Mutating a helical minibinder against a bacterial globin

Target, a bacterial globin: MGFFSKLFGKSSTAPSAPAPEAAEPPMSPEEIKLVQESWEKCVPIADKAAELFYGKLFELDPSLKPLFKSDITEQGKKLMTMITTAVRSLTKLDEIVPAVQAMGKRHAGYGVKDEHYDTVAAALLWTLGQGLGDEFTADCEAAWVKTYTLLATTMKDAAAS

Starting binder, 63 residues: MSRERRRSRARSFLALWREIIEAVIEILRRYAREGGEDAEEYEEIARDLEEFWRELLRNYERQ

The site is largely helical. Target F53, L57, L64, L67, F68, M82 and V120 form a hydrophobic surface, and the site also includes polar target residues such as D61, Q75, K78, E95 and E115. The binder's first helix supplies most of the contacts, while its second runs past target L67, K78 and M82. All structures and outcomes here are computed, and none is measured at the bench. Each round mutates the current lead, the best design so far, beginning with the starting binder.

1. What does A15V/Y31D/D38E/Y42F do? It ranks worse and is dropped. In helix 1, binder A15 rests against target Y110 and V112, whereas valine only grazes V112. Binder Y31 hydrogen-bonds to target S89 and lies against K92 and I96; aspartate trades all this for a salt bridge to target K92. Binder positions 38 and 42, in helix 2, have no lasting contact before or after. Lost packing along helix 1 is the likely cost, though no single mutation can be blamed.

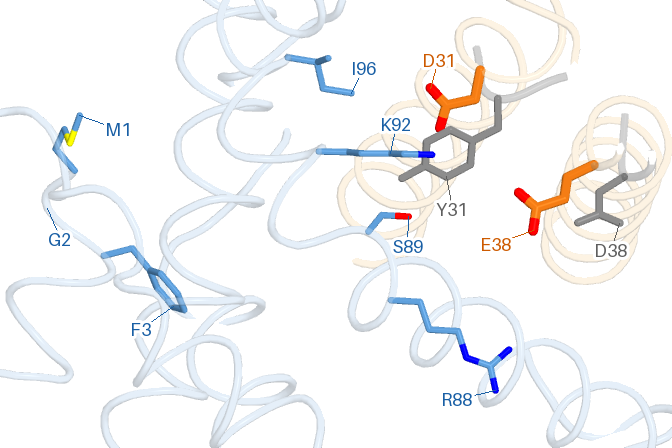
Y31D and D38E with target R88, S89, K92 and I96, showing old side chains in gray, new ones in orange and target residues in blue. The close-ups each come from a single predicted structure, whose polar contacts are dashed; a bond that most other predictions lack is treated as absent in the text.

2. How does W17N/L28R/E41D/N59Y fare? It is predicted to bind far worse. In the current lead, binder W17 nestles among target F53, F68, M82 and V120, binder L28 meets target T85, and binder N59 hydrogen-bonds to the backbone of target L67. Binder E41 has no steady partner. The variant cannot be placed reliably, so its contacts are unknown, but replacing a large ring with a small amide in such hydrophobic surroundings is a plausible cause.

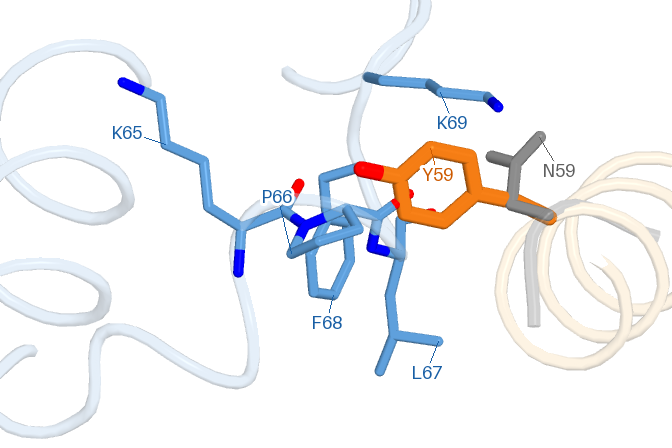
N59Y, overlaid on the earlier design's pose, with target P66, L67, F68 and K69.

3. What follows from F13Y/N59F? The ranking falls sharply, and no dependable binding mode emerges. Binder F13, in helix 1, sits among target L57, L64, F68, H116 and V120, where an added hydroxyl may lack room or a partner. In helix 2, phenylalanine cannot reproduce the side-chain hydrogen bonding of binder N59. Either mutation could be responsible, and neither is kept.

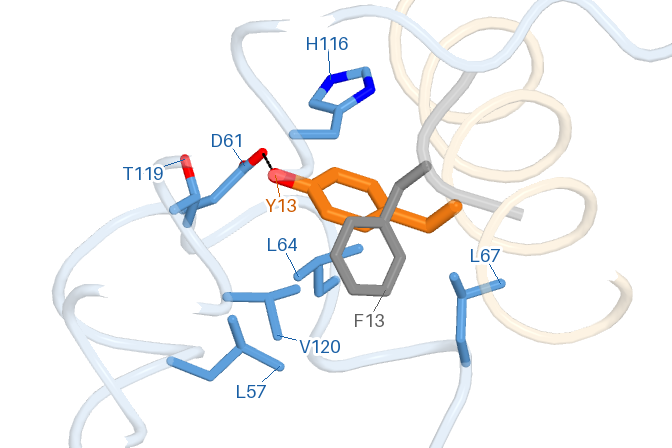
F13Y with target L57, D61, L64, H116 and V120.

4. Where does L14R/W17Y/F52D/L56Y rank? Far below the current lead, with no trustworthy placement on the target. All the original residues make nonpolar contacts: binder L14 with target L67, binder W17 and L56 with target F68, and binder F52 with target Q75, K78 and M82. Adding charges and hydroxyls across both helices probably spoils this shared face, though the individual effects cannot be separated.

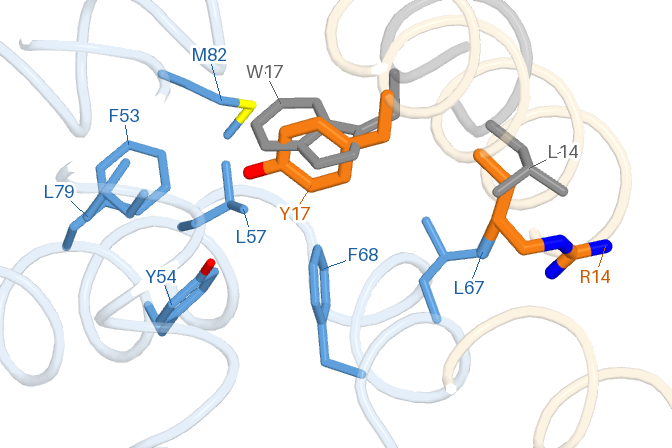
W17Y and L14R with target F53, L67, F68 and M82.

5. What is the effect of V24T/Y31W, both in helix 1? The modelled interface improves, and this variant becomes the current lead. Threonine, similar in shape to valine, keeps the contacts with target M82 and T85. Tryptophan gives up tyrosine's hydrogen bond to target S89 and its contacts with K92 and I96, settling instead against target T85, R88 and S89. Binder Y42 also gains a hydrogen bond to target R88. The broader ring may cover this helical surface better, but the gain belongs to the pair.

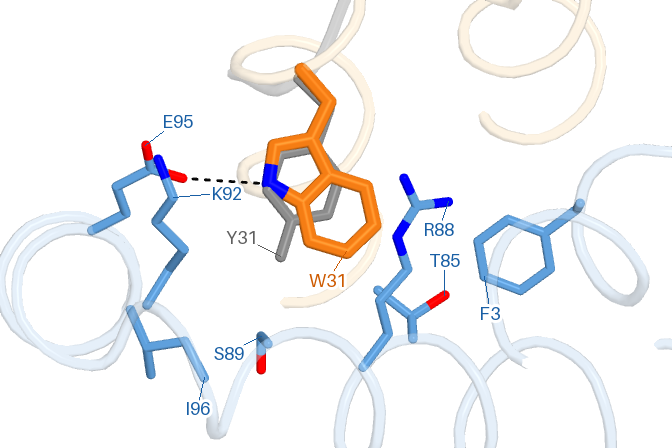
Y31W with target T85, R88, S89, K92 and I96.

6. How does E34Q/F52S compare? It ranks better, and both mutations carry forward. Binder E34, in helix 1, lies near the similarly negative target E95; neutral glutamine only brushes that residue and presumably relieves the repulsion. In helix 2, binder F52 leans on target Q75 and K78, while serine keeps the K78 contact and hydrogen-bonds to Q75. A small polar residue may suit these polar neighbours, although neither mutation is tested alone.

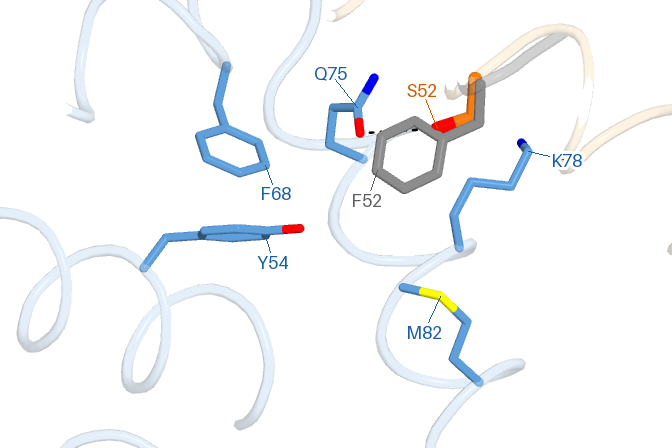
F52S with target F68, Q75, K78 and M82.

7. What comes of A10Q/L16F in helix 1? The ranking is about the same, so the current lead stays. Glutamine retains alanine's contact with target L67 and adds a hydrogen bond to the backbone of target S63. Phenylalanine retains leucine's contacts with target H116 and Y117 and reaches V120. Meanwhile, binder F13 loses touch with target L57 and V120, which may offset these additions.

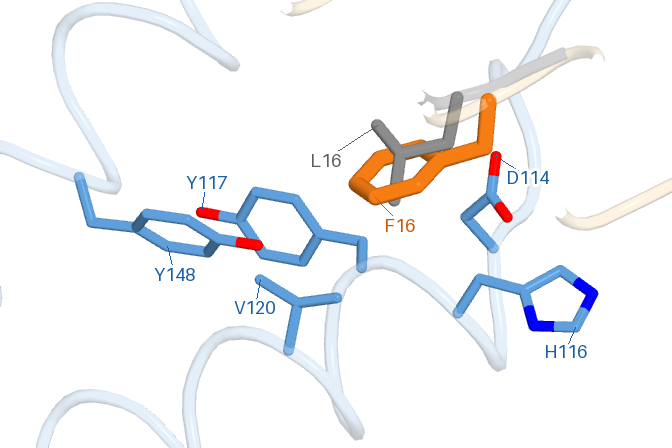
L16F with target H116, Y117 and V120.

8. What about A10Q/L16F/E19Q/I45Q? This combination is predicted to bind better and becomes the current lead. Binder Q10 and F16 behave much as in round 7, with F16 also meeting target V112. Binder Q19 preserves glutamate's hydrogen bond to target Y117 and adds contacts with target H107, V112 and M155. In helix 2, binder Q45 rests on target T81, which isoleucine hardly reaches. Since A10Q/L16F alone is neutral, the gain appears to need E19Q, I45Q or both. An uncharged amide may fit the partly nonpolar surroundings of position 19 more easily.

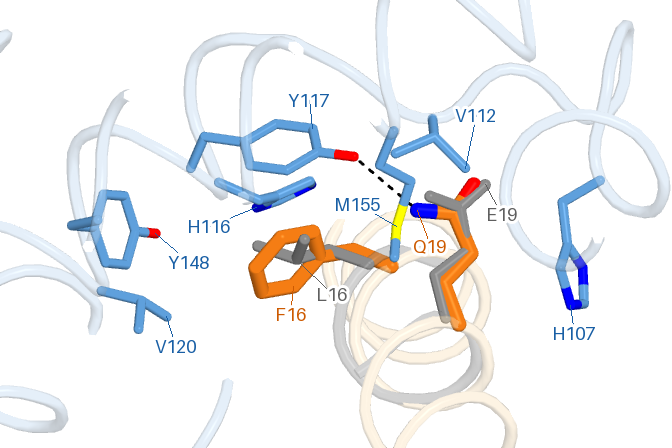
E19Q and L16F with target H107, V112, Y117, V120 and M155.

9. What happens with R9N/N59Q? Predicted binding is essentially unchanged, and the pair is not adopted. Early in helix 1, binder R9 forms salt bridges with target D61 and E115, which asparagine replaces with hydrogen bonds to target D61 and S63. Binder Q59 loses asparagine's bond to the backbone of target L67 but still touches that residue and bonds to target S70. New hydrogen bonds from binder S12 to the backbone of target G111 and K113 may help compensate.

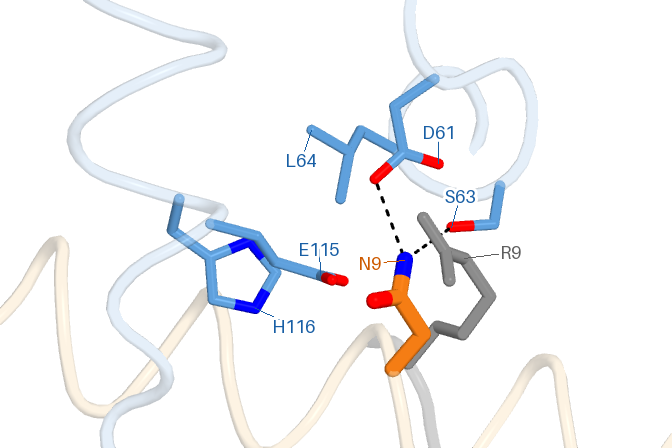
R9N with target D61, S63 and E115.

10. How does the design respond to I20P/D48S? The modelled interface deteriorates severely, and the variant is discarded. Binder I20 only skims target M82, while proline meets target A152 in a shifted pose. Binder F16 loses target V112 and V120, binder W17 loses target F53, and binder position 48 loses target K78. Proline lacks the backbone NH that a helix uses for hydrogen bonding, so distortion of helix 1 is a reasonable suspicion.

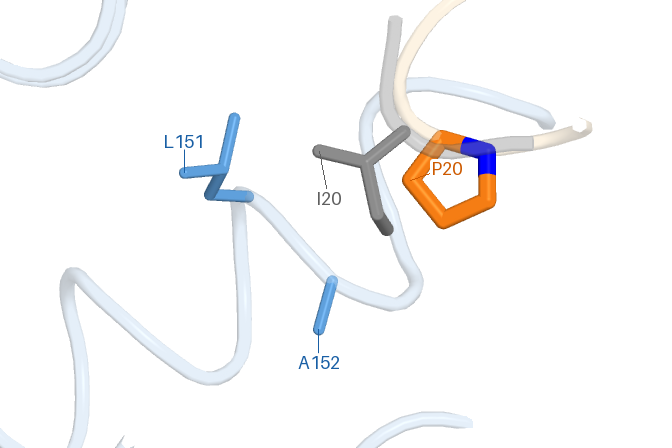
I20P with target L151 and A152, the old binder overlaid on the new pose.

11. Where does R6E/E22Q/R30M/L49E land? About level with the current lead, which is retained. Binder position 6 still touches target S63. Binder Q22 keeps target M103 but loses glutamate's hydrogen bond to target H107, while binder M30 adds target I96 to arginine's contact with E95. In helix 2, binder E49 lies against target K78 and M82 as leucine does, the lysine perhaps making its charge tolerable. Small gains and losses may cancel.

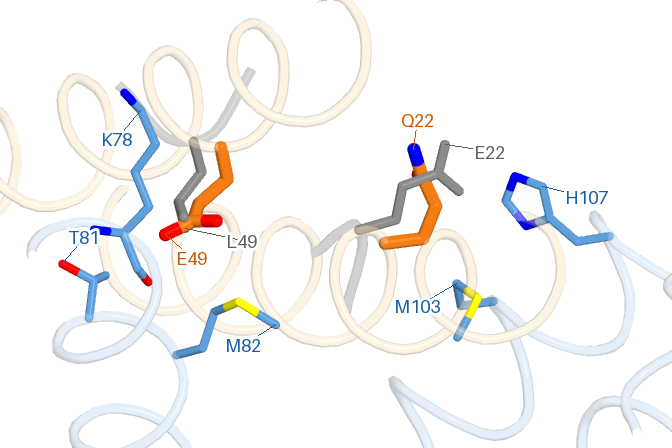
L49E and E22Q with target K78, M82, M103 and H107.

12. What does R29Y/R30L bring to helix 1? No appreciable change in rank, so it is set aside. Binder position 29 has no steady partner in either form, and leucine at 30 touches target E95 as arginine does. Neither positive charge appears essential, even beside that glutamate.

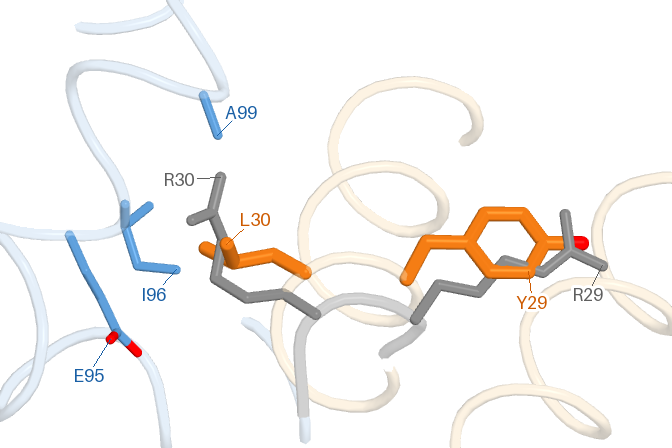
R30L and R29Y with target E95, I96 and A99.

13. How does R9N/D48S turn out? The modelled interface holds steady, and the current lead remains. Binder N9 again swaps salt bridges for hydrogen bonds to target D61 and S63. Binder S48, in helix 2, keeps aspartate's contact with target K78 and forms a hydrogen bond to it. That D48S is tolerated here points to proline as the main problem in round 10.

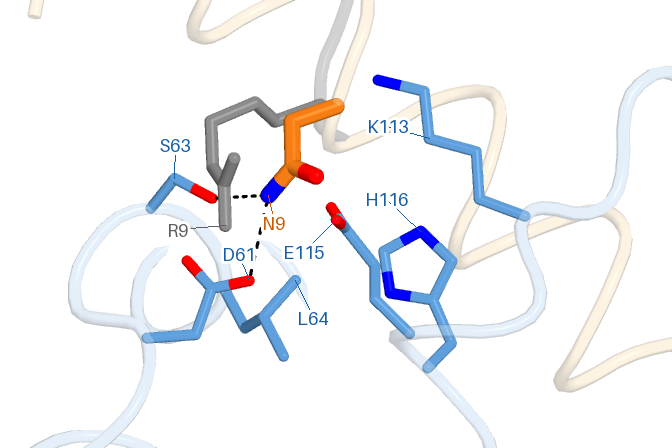
R9N with target D61, S63, K113 and E115.

14. What results from L14F/T24H in helix 1? The variant ranks far worse and is dropped. Binder L14 rests on target L67, but phenylalanine finds no lasting contact. Binder H24 keeps threonine's contacts with target M82 and T85 and even bonds to the M82 backbone. The contacts alone do not explain so large a fall; the bulkier rings may fit poorly at either position.

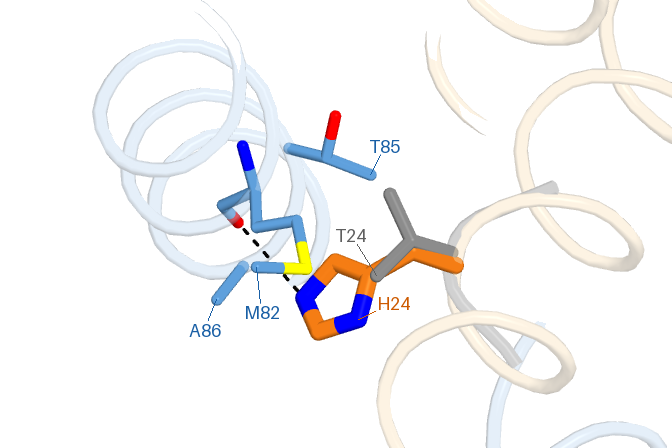
T24H with target M82, T85 and A86.

15. How does E40D/N59Q, in helix 2, affect predicted binding? Hardly at all, and it is not carried forward. Binder position 40 has no steady contact with either acid. Binder Q59 stays against target L67 but lacks asparagine's hydrogen bonds to target L67 and S70, suggesting that these bonds are dispensable in this design.

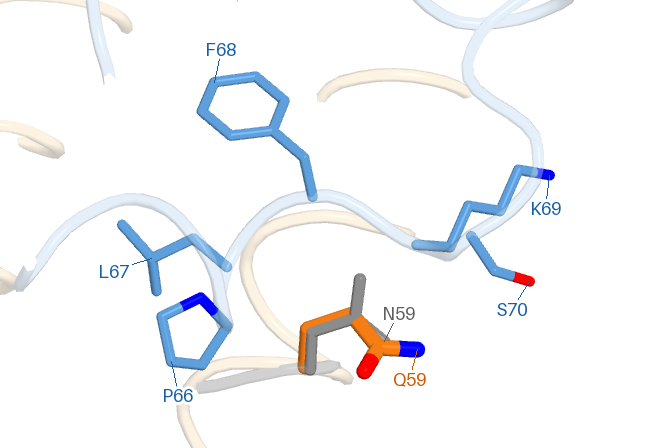
N59Q with target P66, L67 and S70.

16. What does M1Q/E22D change? It ranks much the same, leaving the current lead in place. At the binder's tip, M1 grazes target S63, and glutamine makes no steady contact. In helix 1, binder D22 preserves glutamate's contact with target M103 and hydrogen bond to target H107, so the shorter acid seems to reach far enough.

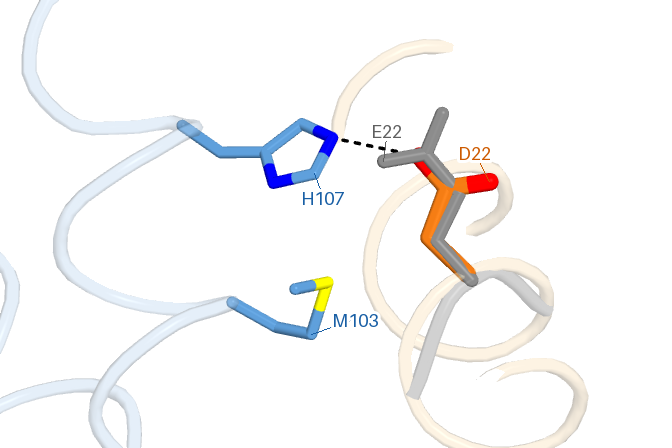
E22D with target M103 and H107.

The best design overall comes from round 8: MSRERRRSRQRSFLAFWRQIIEATIEILRRWARQGGEDAEEYEEQARDLEESWRELLRNYERQ

It carries A10Q/L16F/E19Q/V24T/Y31W/E34Q/I45Q/F52S, ranks far better than the starting binder and has a confidently predicted interface.

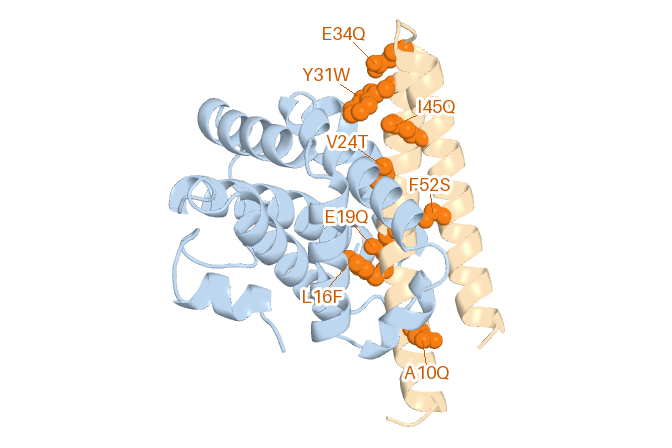
The final complex, with the target in pale blue, the binder in pale orange and side chains that differ from the start as orange spheres.

For this target, the predictions favor an unbroken first helix with a hydrophobic centre. Aromatic binder F13 and W17 cover target F53, L64, F68 and M82, supported by leucines at binder positions 14 and 56 and leucine or phenylalanine at 16. Farther along, they favor compact T24 together with broad W31 on the binder, against the target helix from M82 to S89.

Around that centre, the predictions favor neutral polar side chains, though these were introduced in combinations: binder Q19 by target Y117, Q34 by target E95, Q45 by target T81 and S52 by target Q75. Binder positions 6, 9, 22, 29, 30, 48 and 49 appear more permissive, and position 59 accepts either amide.

The predictions argue against proline in the middle of helix 1 and, more tentatively, an acid at binder position 34. Other features to avoid, each seen only alongside further mutations, are added polarity at binder positions 13, 14, 17 and 56, rings at 14, 24 and 59, and aspartate in place of the aromatic residue at 31.